Recognition of a bacterial ABC transporter ATP-binding protein by a minibinder

The chemical problem at this site was its mixed character. On the target, a bacterial ABC transporter ATP-binding protein, aromatic rings lay among lysines, an arginine and loops with accessible backbone. A 72-residue minibinder had to cover the nonpolar patches without leaving polar groups stripped of water and unpaired.

Target sequence: MKLKVKHLTKKINNKTIFENVNFEIKNGILLIKGPNGSGKTTLLKILAGFEKPTSGEIEYEDIKNFEISYLGHKMGIYLELTVLENLKFFEFDEKLVEVFKLEKFLNYKVKLLSRGSLQKIGIIRVLSKKSKLYLLDEPFTSLDEDSKKISLEIIKFLSKDKIFIITTHENLELSKNYIFL

Starting binder sequence: MKINKGFKILNEYNVFEWIAGHDDLDDLELALELEKEIKYIKSPKVRKAAKRVVKALVSQLSPEELEEYLKQ

Computed backbone of the complex, before any changes:
């Protein structure tokens, strides 16, 4: 499997969002670094297929649409549903629920939980999906330090044979492989 | 595969990615768009889940937004 990006450019209303982005990755972690508003989310949405590039090419070798997982700013988590009801929209990994210590909150409406707990549910969703390509938009921003460490360990382990593309505006010691927008 | 049409089309494999990718929509817009797509969902389980999501979105609307939703 491989993700290959050649000369990828996005312009909106004659404003260049990013220009001439090039990279290739077979497995491991690629960080997309840059300040807020530098086009990181837009690049990730293009890789996920929600937006078309202005020009350039994206090659998904041995990666089907159902093998792509995407975590965006809108985590797809509904406040009036319980934790369990949110998780039941997909086949969730019960071990991840235990790792993030959410098993005691399964019957709570999500609106009663902290913002960090909402982020944990989003991470559980995206990591529970059996995928080859994981597109994560600022996945660690609201996590406490323990949950962040656990998330990084899981991602490092999975990246041995999976592709992770992760946006961040922080310095992460997750990977030396990065592009800056 | 060179250009990915991806998650723009709601299906049984991408409902949450589809929602996450439409982060430019507010709750009213998202509820209306999701309702349009439900008829294309083949899986009864996924269709039921999508209907529950619409109900949850509608429950979060302001009174003004709810009035607008009910006109559709």
């Amino acid at each position: 499997m491989k993700l290959k990006v050649k000369h990828l450019t996005k312009k909106i209303n004659n404003k260049t969002i990013f220009e001439n982005v090039n990279f290739e990755i077979k497995n491991g972690i690629l960080l997309i670094k840059g300040p807020n508003g530098s086009g990181k989310t837009t690049l990730l949405k293009i890789l996920a297929g929600f937006e078309k590039p202005t020009s350039g090419e994206i090659e998904y070798e041995d990666i089907k649409n159902f093998e792509i997982s995407y975590l965006g700013h809108k985590m797809g988590i509904y406040l009036e549903l319980t934790v369990l009801e949110n998780l039941k929209f997909f086949e969730f990994d019960e071990k991840l629920v235990e790792v993030f210590k959410l098993e005691k909150f399964l019957n709570y409406k999500v609106k009663l939980l902290s913002r960090g707990s909402l982020q944990k549910i989003g991470i559980i969703r995206v990591l529970s999906k059996k995928s080859k390509l994981y597109l994560l938009d600022e996945p660690f921003t609201s996590l406490d330090e323990d949950s962040k460490k656990i998330s990084l360990e899981i991602i490092k382990f999975l990246s041995k044979d999976k592709i992770f593309i992760i946006t961040t505006h922080e310095n992460l010691e997750l990977s030396k492989n990065y592009i800056f927008l | 595969m060179k250009i990915n049409k991806g998650f723009k089309i709601l299906n049984e494999y991408n409902v949450f990615e589809w929602i996450a990718g439409h982060d430019d929509l507010d709750d009213l817009e998202l509820a209306l768009e999701l309702e349009k797509e439900i008829k294309y969902i083949k899986s009864p389980k996924v269709r039921k889940a999508a209907k529950r999501v619409v109900k949850a979105l509608v429950s979060q609307l302001s009174p003004e937004e709810l009035e607008e939703y009910l006109k559709q």

In the starting model, the binder's N-terminal loop lay against target Phe50 and Tyr60, its first helix ran past Tyr70, Arg125 and Lys129, and its third helix covered Tyr78 and Phe89. Nothing was measured: the structures were computed, and every effect on binding was a judgment drawn from how a structure prediction model rated the interface. Each design was made by editing the binder of the incumbent, the best design up to that point, and was compared with it.

1. The edits p.Asn4Phe and p.Lys5Tyr left the prediction about level. In the N-terminal loop, Asn4 had rested against target Tyr60, whereas Phe4 only grazed Gly49. Tyr5, like the lysine before it, made only glancing contact. Neither ring found a surface to cover, and the starting design remained the incumbent.

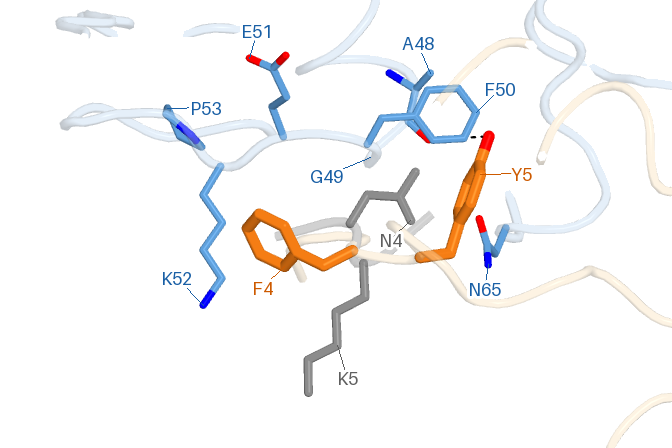
The edits p.Asn4Phe and p.Lys5Tyr near target Ala48, Gly49 and Asn65, with old side chains in gray, new ones in orange and target residues in blue. Here and below, any dashes link polar atoms that lie close in one sampled model; a bond that most other predictions lack is treated as absent in the text.

2. With p.Phe16Gln, in the first helix, the predicted effect was positive. Phe16 had lain among target Gly76, Tyr78, Phe89, Phe90 and Arg125. Glutamine kept much of that contact and added hydrogen bonds to Tyr78 and the Gly76 backbone. Although lined with rings, the pocket offered polar partners that an amide could use and a phenyl group could not, which may explain the gain. This design became the incumbent.

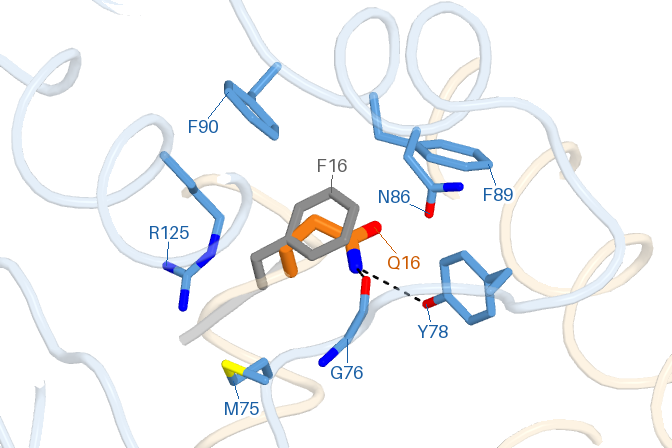
The edit p.Phe16Gln among target Gly76, Tyr78, Phe89, Phe90 and Arg125.

3. The design carrying p.His22Leu ranked about the same and was not kept. Both side chains, in the loop after the first helix, merely brushed target Lys74, so extra hydrophobicity had little to act on. Binder Gln16 lost its hydrogen bond to Tyr78 in this model, a caution against resting too much on any single bond.

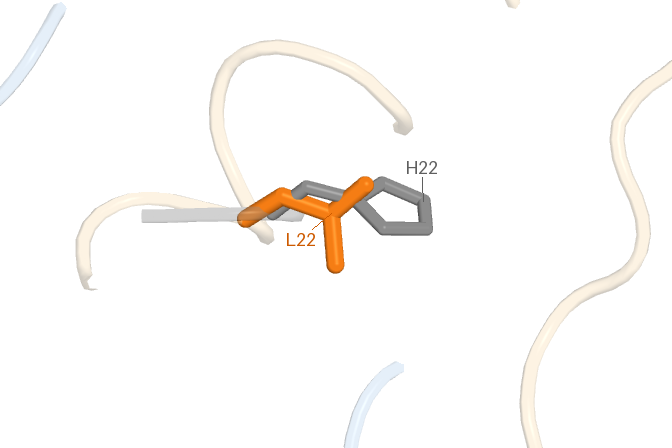
The edit p.His22Leu, with no target residue close enough to be drawn.

4. Together, p.Leu30Asp and p.Gln60Phe came out far behind in the prediction. Leu30, in the second helix, had leaned on target Lys74, while Gln60, in the third, had touched Tyr78 and Glu80 and hydrogen-bonded to the Leu79 backbone. The variant could not be placed reliably, so its contacts were unknown. Losing a nonpolar contact or an amide's hydrogen bond could each have been costly, and the two were not separated.

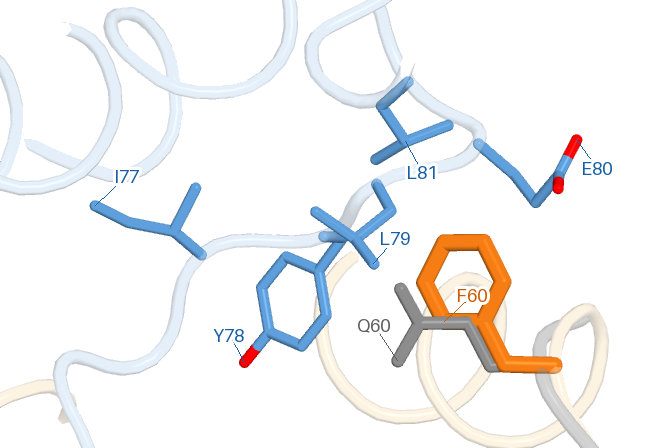
The edit p.Gln60Phe near target Tyr78, Leu79 and Glu80, with the variant laid onto the earlier design's pose.

5. The pair p.Gln16Asp and p.Asp27Ser ranked worse. Gln16 had bonded to target Gly76 and Tyr78, whereas Asp27, in the second helix, had only skimmed Lys74. The new binding mode was too uncertain to read. Aspartate is shorter than glutamine, charged and unable to donate a hydrogen bond, so it plausibly suited the aromatic pocket poorly, but the edit at 27 could not be cleared.

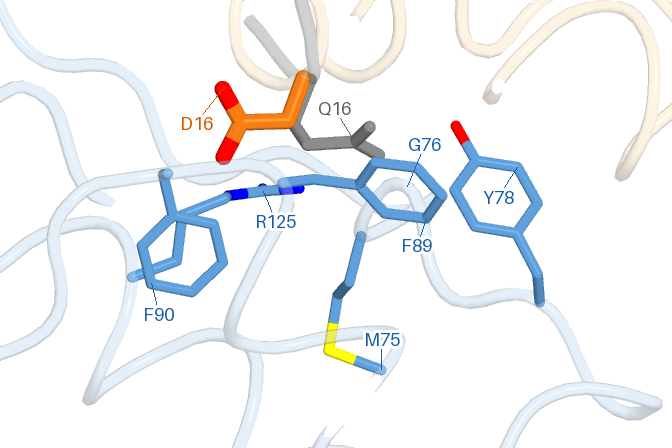
The edit p.Gln16Asp beside target Gly76, Tyr78, Phe89 and Arg125.

6. For p.Asn14Gln with p.Glu17Asp, both in the first helix, the predicted effect was strongly positive. Asn14 had made no lasting contact, but glutamine, one methylene longer, hydrogen-bonded to target Asn65 and lay against Phe66. At 17, the shorter acid gave up a hydrogen bond to Ser69, kept the one to the Tyr70 backbone, and formed salt bridges with Arg125 as well as Lys129. Binder Leu10 also reached Phe66. Better-matched side-chain lengths seemed to be responsible, though neither edit could claim the gain alone. Both passed into the new incumbent.

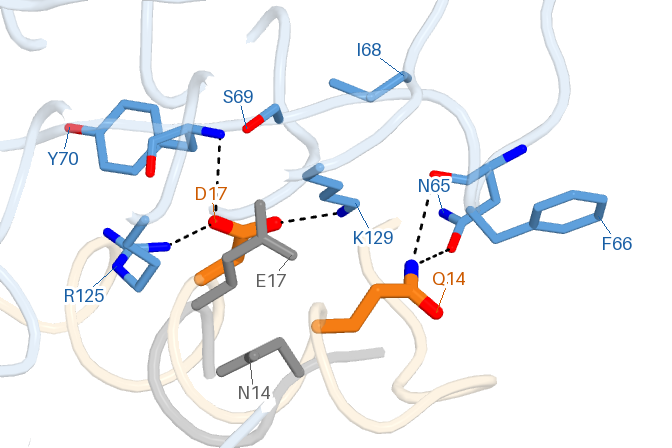
The edits p.Asn14Gln and p.Glu17Asp with target Asn65, Phe66, Tyr70, Arg125 and Lys129.

7. The edit p.Gln14Trp ranked far worse. Where glutamine had engaged target Asn65 and Phe66, tryptophan held no persistent contact, and binder Leu10 and His22 slipped from Phe66 and Phe50, respectively. A nearby aromatic ring was apparently not enough to accommodate a bulky indole in place of a slender amide.

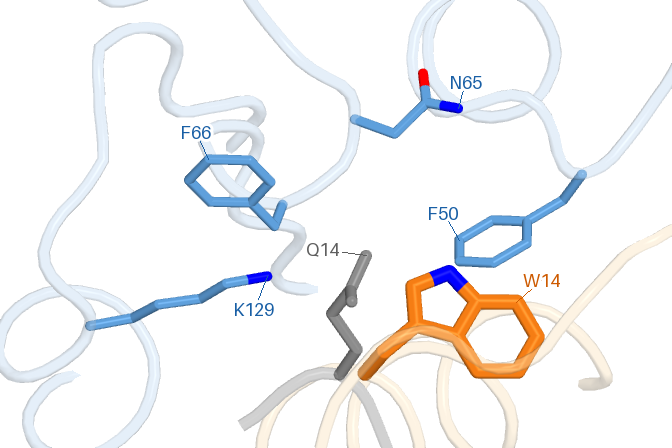
The edit p.Gln14Trp near target Phe50, Asn65, Phe66 and Lys129.

8. Combining p.Gln14Ser and p.Asp17Ser put the design far behind in the prediction. Ser14 lost target Asn65 and Phe66, and Ser17 lost the salt bridges to Arg125 and Lys129 along with the hydrogen bond to the Tyr70 backbone. Serine is polar, but it has neither glutamine's reach nor aspartate's charge. This design did not show which loss mattered more.

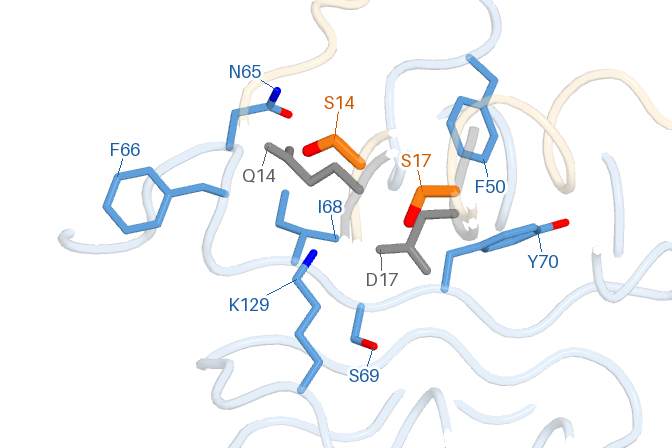
The edits p.Gln14Ser and p.Asp17Ser with target Asn65, Phe66, Tyr70 and Lys129.

9. The predicted effect of p.Lys2Glu with p.His22Phe was negative. Lys2, near the N-terminus, had lightly touched the target strand from Ile58 to Tyr60, and glutamate kept no regular contact there. Phe22 lay against Phe50 much as histidine now did in the incumbent. Repulsion between binder Glu2 and target Glu59 was one possible cause, but the contacts did not settle which edit was responsible.

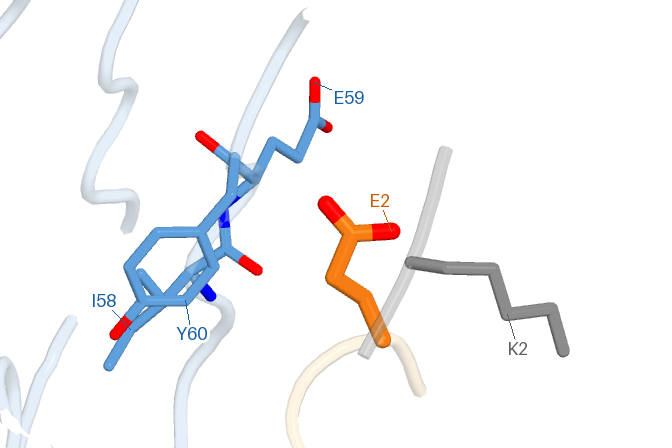
The edit p.Lys2Glu near target Ile58, Glu59 and Tyr60, with the old binder laid onto the new pose.

10. With p.Ala20Ser, late in the first helix, the design came out ahead in the prediction. Serine preserved alanine's contact with target Tyr70 and added hydrogen bonds to the backbone of Gly72 and Lys74. The hydroxyl presumably satisfied this loop's polar groups at little cost in volume. Although binder Leu10 lost Phe66 and Asp17 lost its bond to the Tyr70 backbone, this design became the incumbent.

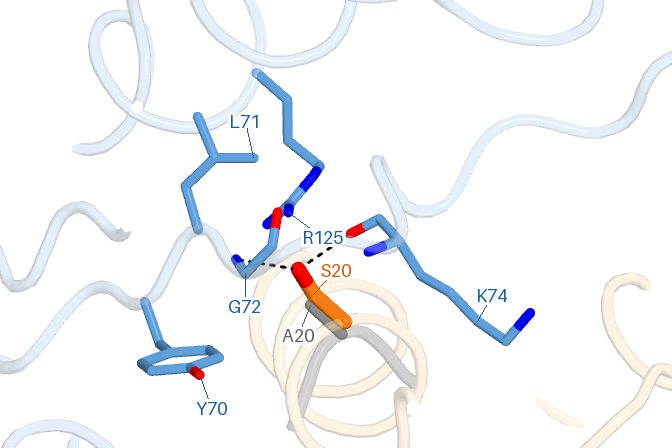
The edit p.Ala20Ser beside target Tyr70, Gly72 and Lys74.

11. Shortening the neighboring residue by p.Ile19Val made no real difference to the prediction. Isoleucine had sat against target Gly76, while valine only brushed Lys74, Gly76 and Tyr78. That close contact seemed to be dispensable, and the incumbent stood.

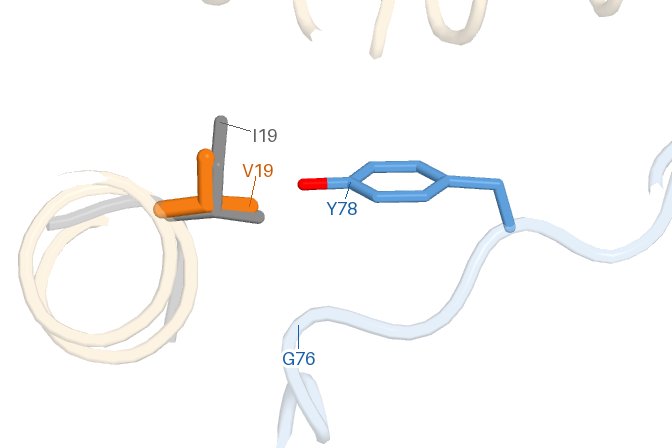
The edit p.Ile19Val near target Gly76 and Tyr78.

12. The edits p.Tyr13Asp and p.Ser59Lys ranked level with the incumbent and were not adopted. Tyr13, in the first helix, had touched target Phe90, Glu91, Ser128 and Lys129 and hydrogen-bonded to the Glu91 backbone. Aspartate retained only Lys129. In the third helix, Lys59 stayed as peripheral as serine had been, forming no salt bridge with nearby Glu80. Either both edits were harmless or their effects canceled.

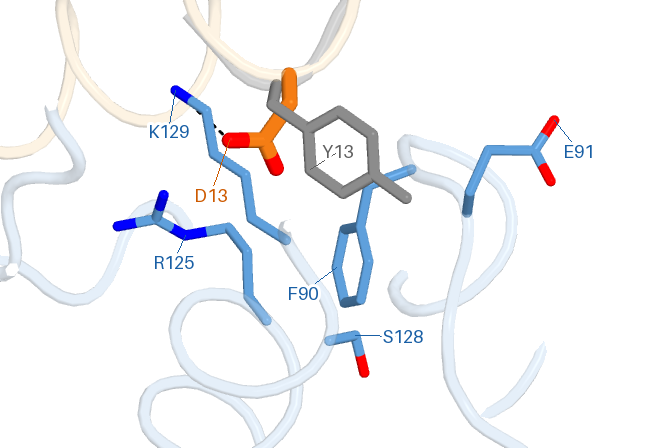
The edit p.Tyr13Asp among target Phe90, Glu91, Ser128 and Lys129.

13. On its own, p.Tyr13Asp was also neutral in the prediction, and was likewise set aside. Aspartate again touched only target Lys129, so Lys59 had not been needed to offset the missing ring. Tyrosine's broad contact may have contributed little, or an acid near the basic Lys129 may have made up for it.

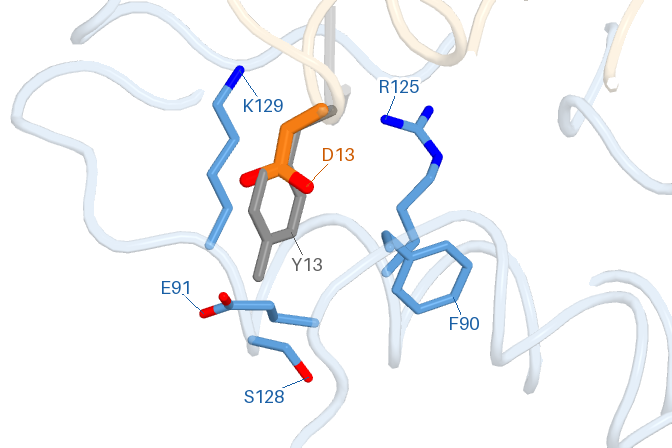
The edit p.Tyr13Asp alone, near target Phe90, Glu91, Arg125 and Lys129.

14. Adding a methyl group by p.Gly21Ala, at the end of the first helix, left the ranking essentially unchanged. Glycine had hardly met the target, whereas alanine rested on Phe50 and Tyr70 and its backbone hydrogen-bonded to Lys45. Meanwhile, binder Met1 lost its hold on target Tyr60. There was evidently room for the methyl, but the new contacts brought no net predicted gain, and glycine stayed.

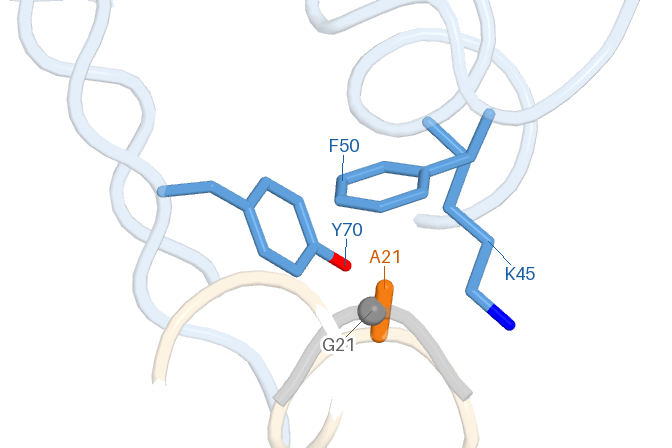
The edit p.Gly21Ala beside target Lys45, Phe50 and Tyr70.

15. The single edit p.Gln14Ser had a strongly negative predicted effect. Serine gave up target Asn65 and Phe66 and only skimmed Lys129. Because Asp17 was retained this time, shortening residue 14 was shown to be sufficient for a large predicted loss, probably because a hydroxyl so near the helix could not span the gap.

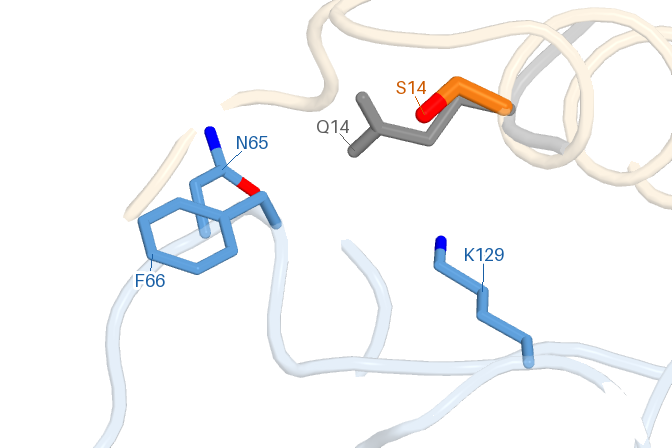
The edit p.Gln14Ser with target Asn65, Phe66 and Lys129.

16. The design with p.Leu25Asp, in the loop before the second helix, ranked far worse. Leucine and aspartate made the same backbone hydrogen bond to target Lys74, so the residue's own contacts did not explain the result. Elsewhere, binder Ser20 lost its bond to the Lys74 backbone and Met1 left Tyr60. Leucine may have supported the shape of this acid-rich loop, which a further carboxylate disturbed.

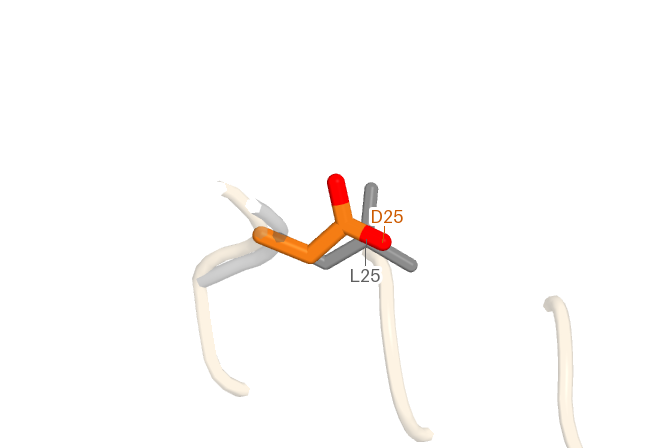
The edit p.Leu25Asp, with no target residue near enough to be shown.

17. The pair p.Gln16Met and p.Ala56Leu came out behind in the prediction. Methionine lay among target Gly76, Tyr78, Phe90 and Arg125 but lacked glutamine's hydrogen bond to Tyr78. Leu56, in the third helix, added Phe89 to alanine's contacts with Tyr78 and Leu81. The result fitted a preference for a neutral polar group at 16, although crowding by the larger residue at 56 was also possible.

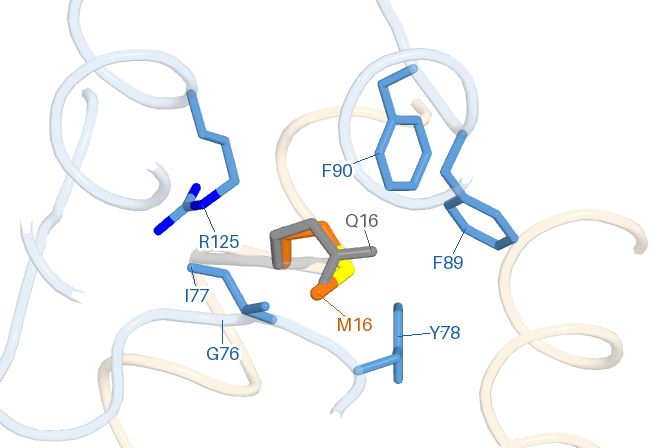
The edit p.Gln16Met among target Gly76, Tyr78, Phe90 and Arg125.

18. The edit p.Gln14Leu ranked far worse. Leucine lay against target Lys129 instead of Asn65 and Phe66, and the backbone hydrogen bonds from binder Met1 to Tyr60 and Phe7 to Gly49 disappeared. Taken with tryptophan and serine, it suggested that this position needed reach and a polar tip together.

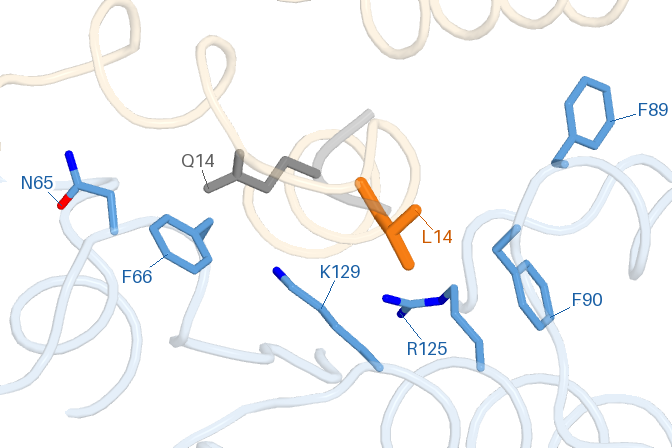
The edit p.Gln14Leu near target Asn65, Phe66 and Lys129.

The best design overall was design 10, which carried p.Asn14Gln, p.Phe16Gln, p.Glu17Asp and p.Ala20Ser, all in the first helix. It ranked far better than the start, and its interface was predicted with confidence.

Final binder sequence: MKINKGFKILNEYQVQDWISGHDDLDDLELALELEKEIKYIKSPKVRKAAKRVVKALVSQLSPEELEEYLKQ

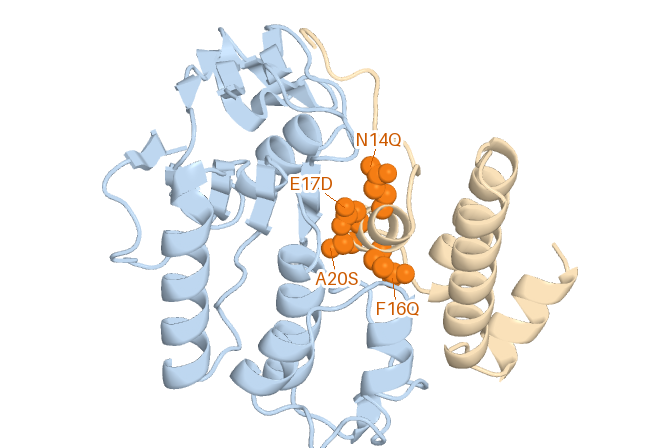
The whole final complex, with the target in pale blue, the binder in pale orange and the side chains that differ from the start as orange spheres.

The predictions favored a first helix bearing polar side chains of well-matched length. The clearest preference was for glutamine at binder position 14, reaching target Asn65 and Phe66. They also favored a neutral amide at 16 beside Tyr78 and a small hydroxyl at 20 for the Gly72 and Lys74 backbone. Aspartate at 17, paired with Arg125 and Lys129, belonged to the favored set, though it was never varied alone. Around this center, binder Phe7 covered target Phe50, Asp23 paired with Lys45, and Val53, Ala56, Leu57 and Gln60 enclosed Tyr78. Positions 13, 19 and 21 tolerated the alternatives tried.

The predictions argued against small, bulky or purely nonpolar replacements at 14, phenylalanine at 16 and an acid at 25. Designs that exchanged Gln16 for aspartate or methionine, or replaced Leu30 and Gln60 together, also ranked worse, with the cause unresolved between paired edits. In these models, extra hydrophobic bulk never brought a gain, and the improvements came with polar groups placed within reach of a partner.